Edits to a nanobody against a Pseudomonas carbon storage regulator

The target is the carbon storage regulator of an unclassified Pseudomonas: MRHLVLTRRVGERLFLHVERDADPVKVLEQLQREGIMIETRDIRGGQVRLSIEAPSDVSIVREELGEWDVRETRGYRRPRTSDGE

The starting nanobody, numbered sequentially along its chain, is: QVQLVESGGGLVQAGGSLRLSCAASRRLSDFRYMAWFRQAPGKEREFVAKIRISKGSTTYGDSVKGRFTISRDKGKNTVYLQMDSLKPEDTAVYYCAAQLDYDYYDDDDDGFYWGQGTQVTVSS

The predicted pose of the binder on its target:
């Protein structure tokens, strides 16, 4: 299990993906046994601080940093939020 | 907390080869991923290659697949980009990037680091 702390504002997303080099059976067993834990640690000034624990073969990526996975096809598209029309 | 220093850039003729190096200021085993990106003038930054440090598995951008190879040397805390069959379109500043393993994050650390870049110029 890996532990990560990060901050998100309203409307900001993060993505969890199973790594392409993972053993899918092992990842499924870990998820069935331990799950993914997400804890709100602090809420202040329009931000939430999250603590996330997940199997090591699950990547946790802020939406704006998704360029690391540019070659991985996702069926999900990021909805646009208001300001940029 | 982390410094990445690229080297090996330069001028090369089309069809030639170059090897870029990225030296990290801490152990490679402290990273989840290391990667190369590039940016040509007037273009957005483009993903080139990444390597998962623990497993050695690699991923490449479509424009470089089959021509570029990313590798790691944990003993030297260095990641390499071997660039073969270079084309004028590969001309760009190449950036080394790294993501810390989640075990090394703290509350204020986003865990991502970038080098300052090295110029690669491919002449026709």
């Amino acid at each position: 299990m890996r532990h990560l702390v990060l901050t998100r504002r309203v409307g900001e997303r993060l993505f969890l993906h199973v790594e392409r080099d993972a053993d899918p059976v092992k990842v499924l067993e870990q998820l069935q046994r331990e799950g993914i834990m997400i804890e709100t640690r602090d809420i202040r000034g329009g931000q939430v601080r999250l603590s996330i624990e997940a199997p090591s073969d699950v990547s946790i990526v802020r939406e704006e940093l998704g360029e690391w996975d540019v070659r991985e096809t996702r069926g999900y598209r990021r909805p646009r939020t208001s300001d940029g029309e | 907390q982390v410094q990445l220093v690229e080297s090996g850039g330069g001028l090369v003729q089309a069809g030639g080869s170059l090897r870029l190096s990225c030296a990290a200021s801490r152990r490679l085993s402290d990273f989840r991923y290391m990667a190369w990106f590039r940016q040509a003038p007037g273009k957005e930054r483009e993903f080139v290659a990444k390597i998962r440090i623990s497993k050695g598995s690699t991923t490449y951008g479509d424009s470089v697949k089959g021509r570029f190879t990313i590798s790691r040397d944990k003993g030297k805390n260095t990641v390499y980009l071997q660039m073969d069959s270079l084309k004028p379109e590969d001309t760009a500043v190449y950036y080394c990037a790294a993501q810390l393993d989640y075990d090394y994050y703290d509350d204020d650390d986003d865990g991502f680091y970038w080098g300052q870049g090295t110029q690669v110029t491919v002449s026709s």

All structures and effects on binding described here are computed, and none has been tested by experiment.

The first candidate, A98G+D103L+F112V, is a poorer predicted binder than the starting design. In the original CDR3, D103 forms a salt bridge with target R2, F112 lies against target L65 and W68, and A98 only grazes W68. The edits remove a charge and shrink two side chains, and the candidate cannot be placed reliably on the target. The starting design remains the parent sequence.

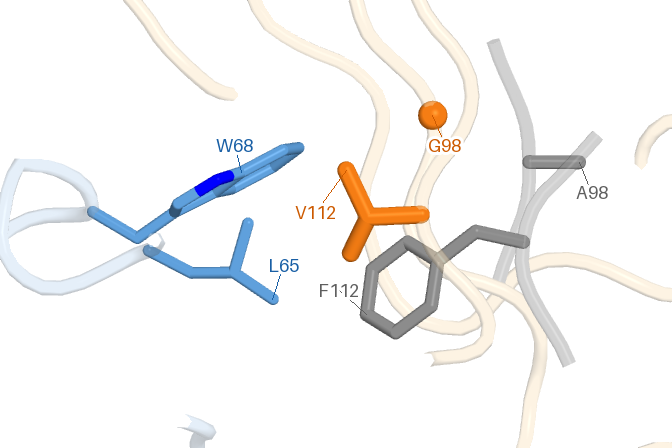
F112V and A98G near target L65 and W68, with old side chains in gray, new ones in orange and target residues in blue. Each close-up shows one of several predicted models, with close polar atoms joined by dashes; the text follows the consensus of the predictions, so the two can differ.

Q99R+D110S+F112E, also in CDR3, gives a far better predicted binder. Whereas Q99 hardly reaches target I60 and W68, R99 rests against L65 and W68 and hydrogen-bonds to the backbone of L65 and G66. E112 keeps contact with W68 but gives up L65, and S110, like the aspartate before it, makes only glancing contact. The pose shifts, bringing the binder's framework F47 against target W68 and D69, and its T59 against D69. Arginine suits such a site, with a long stem to cover nonpolar groups and a tip that donates hydrogen bonds to carbonyls, although its share of the gain is not isolated. All three edits enter the parent sequence.

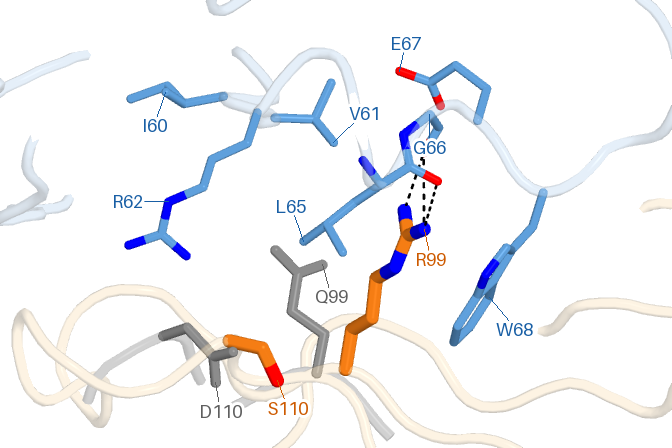
Q99R and D110S beside target R62, L65, G66 and W68.

With R32Q+A97G+S110R, the nanobody becomes a much poorer predicted binder, and its placement is uncertain. In the parent sequence, R32 of CDR1 pairs with target E19 and hydrogen-bonds to the backbone of S56 and V58, while A97 touches target W68. Glutamine cannot form the salt bridge, glycine has no methyl group to offer W68, and R110 introduces a positive charge near target R62. Any of these could contribute.

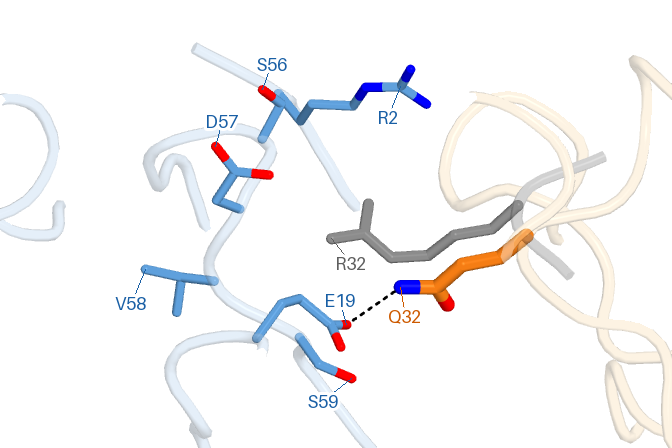
R32Q among target R2, E19, S56 and V58.

The single CDR1 edit Y33W also yields a far poorer predicted binder. Both rings lie against target E19 and W68, but only the tyrosine hydrogen-bonds to E19. Binder R52 loses its close contact with E19 and D21, and Y102 its contact with S59. New bonds from binder K50 to E67 and from E112 to W68 do not compensate. The site appears to need the hydroxyl and smaller ring of tyrosine.

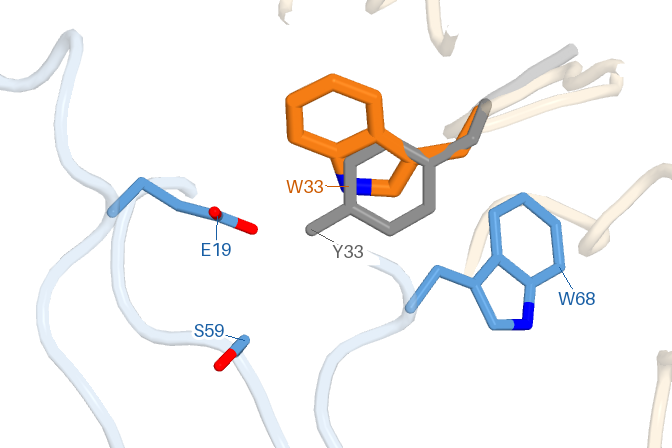
Y33W beside target E19, S59 and W68.

Y102P makes a much poorer predicted binder, for which no dependable complex emerges. This CDR3 tyrosine spans target R2, L4, S59 and I60 and hydrogen-bonds to the I60 backbone. Proline lacks both the broad ring and the hydroxyl, and it constrains the loop, so it probably removes a link to two target strands at once.

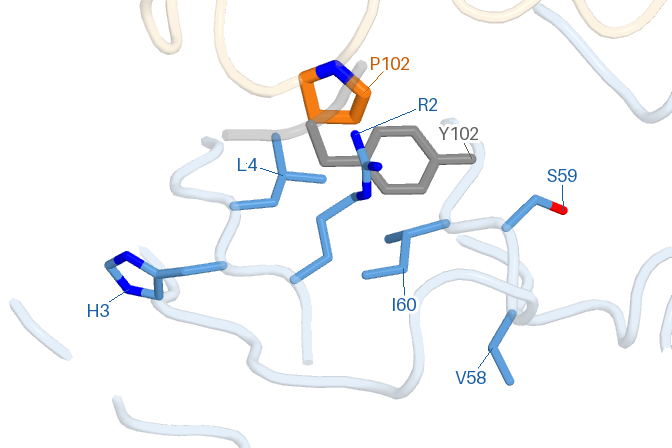
Y102P near target R2, L4, S59 and I60.

A98Y is a poorer predicted binder than the parent sequence. At this CDR3 position, alanine and tyrosine alike merely brush target W68. The added bulk gains no contact, and the contacts do not explain the decline.

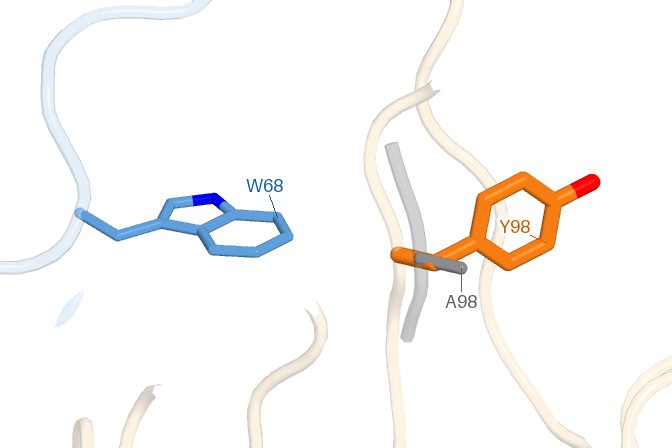
A98Y near target W68.

Combining R52Q+T59N+D106V produces a far poorer predicted binder with no well-defined pose. R52 in CDR2 forms salt bridges with target D21 and D57, lies along E19 and hydrogen-bonds to the S56 backbone. Binder T59 touches target D69, whereas D106 has no lasting contact. Neutralizing R52 within this acidic patch is the likeliest cause, though the candidate does not separate the edits.

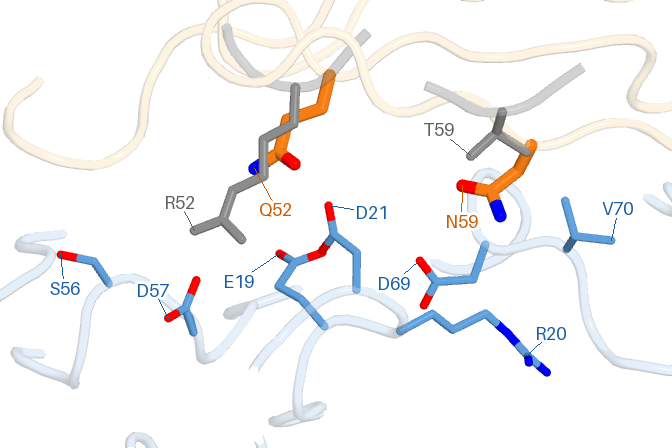
R52Q and T59N with target E19, D21, S56, D57 and D69.

S57P+D103P+D109S is likewise a much poorer predicted binder, and its position on the target is unresolved. In the parent sequence, S57 of CDR2 hydrogen-bonds to target D21, and the D109 backbone bonds to target R62. Binder D103 pairs with target R2 and hydrogen-bonds to H3, in part backbone to backbone. Proline has neither a polar side chain nor a backbone NH, so it could plausibly break the bonds at both 57 and 103.

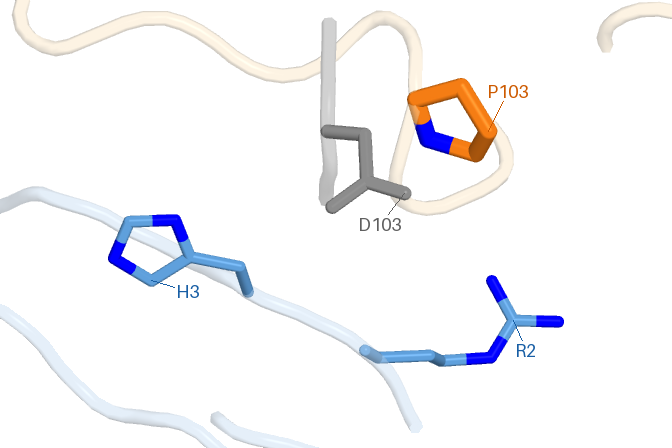
D103P beside target R2 and H3.

The edits M34W+R52H+D107Y lead to a far poorer predicted binder that finds no convincing pose. Histidine is shorter than R52 and mostly neutral, an unlikely partner for both D21 and D57 of the target. Tyrosine removes the charge with which D107, in CDR3, pairs with target R49 while resting on V5. Binder M34 scarcely contacts target W68, and a tryptophan there may crowd the nanobody's own core.

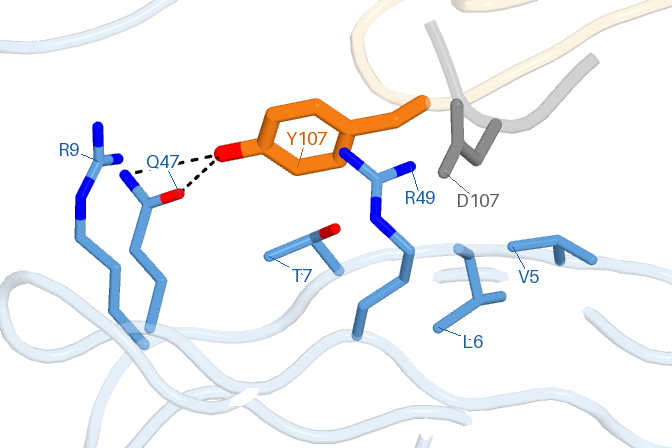
D107Y near target V5, T7 and R49.

On its own, D101Y creates a much poorer predicted binder. The new CDR3 tyrosine still lies against target R2, but a backbone hydrogen bond replaces the salt bridge. Its neighbor Y102 loses contact with target S59 and I60, including the bond to the I60 backbone, while binder R32 and E112 pick up contacts with S59 and L65. The aspartate may therefore both complement R2 and help hold Y102 in place.

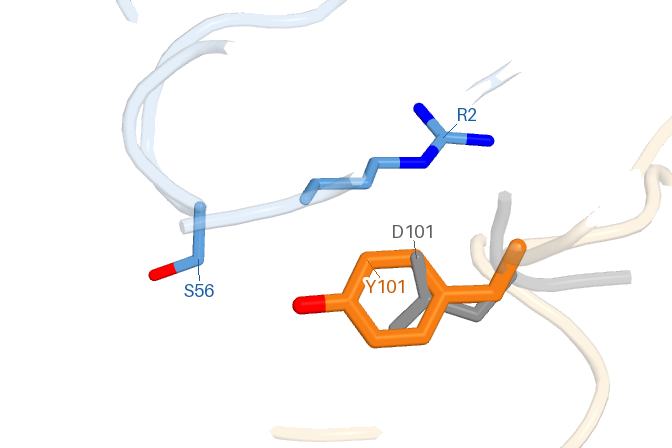
D101Y beside target R2 and S56.

R99H+D107S+S110L is a far poorer predicted binder as well. H99 touches and hydrogen-bonds to target W68 but loses the arginine's hold on L65 and G66. S107 exchanges the salt bridge with target R49 for a hydrogen bond and leaves V5, and binder D103 loses a bond to the H3 backbone. L110 gains contact with target R62, and binder E112 with L65, but these gains apparently cannot make up for the two charged side chains.

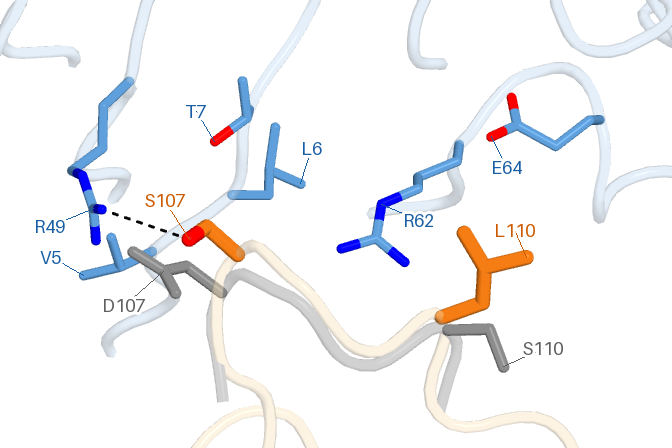
D107S and S110L with target V5, R49 and R62.

From Y33N+R52A+T59K comes a much poorer predicted binder, with no trustworthy pose. Asparagine lacks the ring that Y33 sets against target E19 and W68, and alanine can make none of the salt bridges of R52. K59 could in principle pair with target D69, which the threonine touches, but any such benefit does not rescue the candidate.

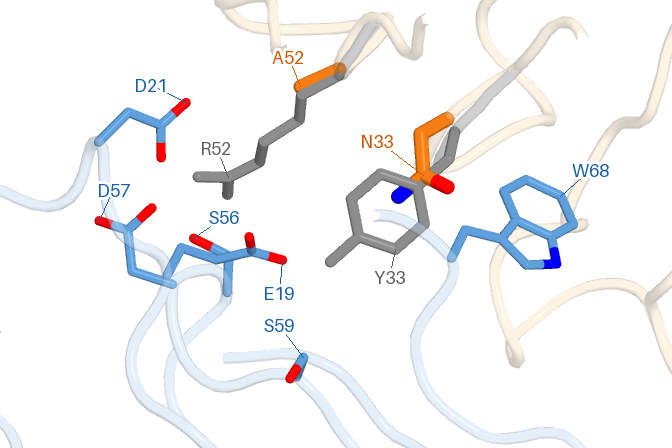
R52A and Y33N, overlaid on the parent sequence's pose, with target E19, D21, D57 and W68.

R32I alone gives a far poorer predicted binder, which cannot be positioned with confidence. The edit relieves the closeness of two positive charges, binder R32 and target R2. However, isoleucine can neither pair with target E19 nor bond through its side chain to the S56 and V58 backbone. Those polar contacts appear to be worth much more than the repulsion costs.

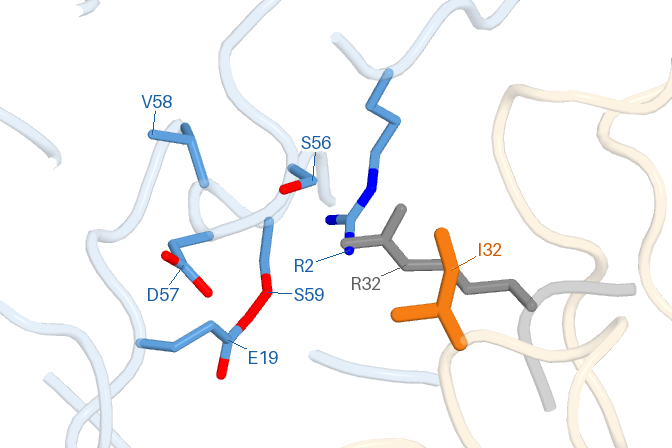
R32I among target R2, E19, S56 and V58.

The candidate R32N+R52K+E112I is a much poorer predicted binder, again without a settled pose. Asparagine is neutral and probably too short to reproduce the bonds of R32. Lysine keeps the charge of R52 but lacks the forked tip that engages target D21, D57 and S56 together, and isoleucine replaces a glutamate lying against target W68. Because the edits come together, the effect of lysine itself remains unknown.

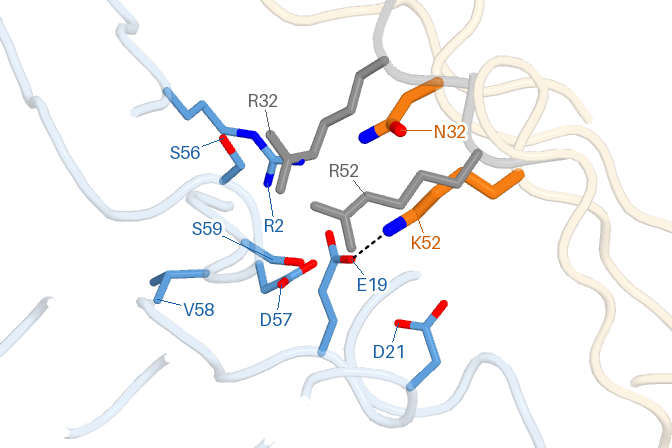
R52K and R32N with target E19, D21, S56 and D57.

R52N, as a single edit, makes a far poorer predicted binder whose placement is unreliable. Asparagine can hydrogen-bond, but it has neither the charge nor the reach to bridge target D21 and D57. This isolates the importance of R52 and suggests that its loss also weighs on the earlier combinations that replace it.

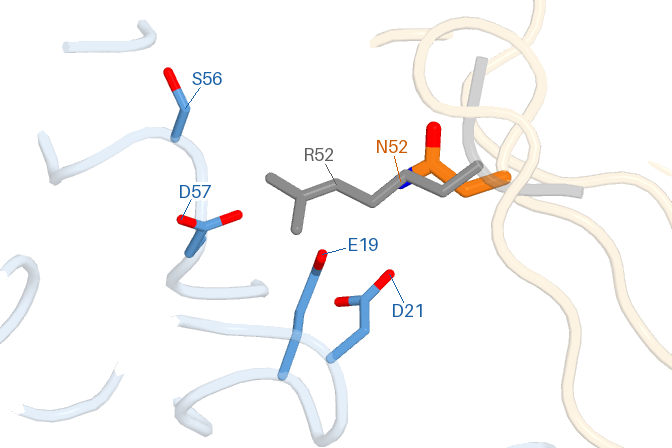
R52N beside target E19, D21, S56 and D57.

Y105I results in a better predicted binder. Tyrosine and isoleucine at this CDR3 position both rest against target L4, and binder D103 loses its salt bridge with R2, so the contacts offer no clear explanation. The compact, branched side chain may fit the leucine better or favor a suitable loop shape. The edit joins the parent sequence.

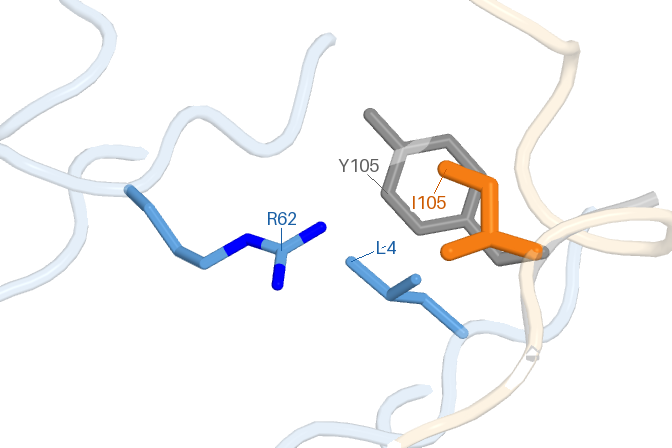
Y105I near target L4 and R62.

Relative to this new parent sequence, D101N+Y102W+I105L is a much poorer predicted binder. N101 keeps a hydrogen bond to target R2 but not the salt bridge. W102 retains only target L4, losing R2, S59 and I60, and L105 no longer holds L4 steadily. Binder D103 loses its backbone pairing with H3, D107 leaves V5, and R32 loses its bond to V58, with new contacts from R32 to S59 and D107 to T7 in exchange. Although each edit looks conservative, together they seem to disturb the fit of CDR3 along the target's strands.

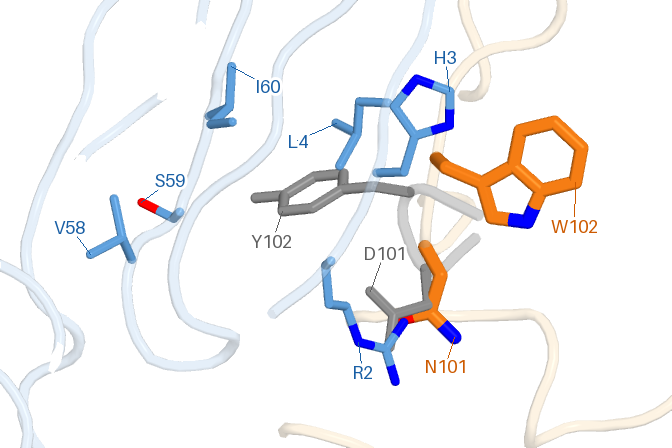
Y102W and D101N with target R2, H3, L4, S59 and I60.

The best design overall carries Q99R+D110S+F112E+Y105I. It is a far better predicted binder than the starting nanobody, with an interface modeled at moderate confidence. Its sequence is: QVQLVESGGGLVQAGGSLRLSCAASRRLSDFRYMAWFRQAPGKEREFVAKIRISKGSTTYGDSVKGRFTISRDKGKNTVYLQMDSLKPEDTAVYYCAARLDYDYIDDDDSGEYWGQGTQVTVSS

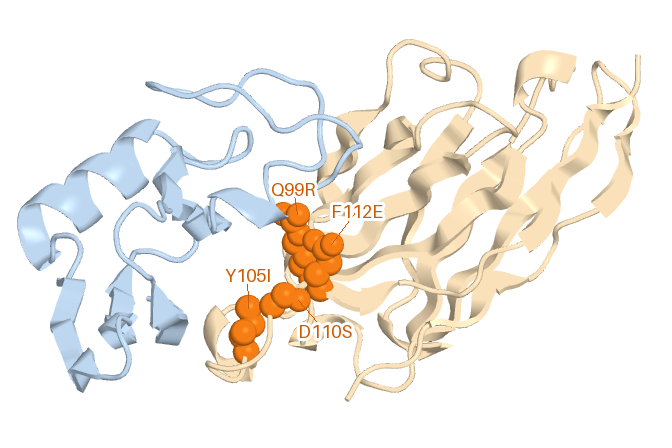
The final complex, with the target in pale blue, the binder in pale orange and side chains that differ from the start as orange spheres.

The predictions favor a binder that serves three regions of this target. The acidic patch of E19, D21 and D57 calls for arginines at binder positions 32 and 52, which also bond to the target backbone, and for tyrosine at 33. The target loop around W68 is covered by binder Y33, A35, F37, F47, K50 and A97, and the combination of R99, S110 and E112 is favored there, with R99 reaching the L65 and G66 backbone. Along the target's strands, the predictions favor aspartate at binder position 101 against R2, tyrosine at 102 across L4 and I60, and isoleucine at 105 against L4. With less direct evidence, they also support an aspartate at 107 for R49 and a backbone at 103 free to pair with H3. They disfavor shorter, neutral replacements for the arginines, tryptophan at 33, tyrosine at 98 or 101, and proline at 102.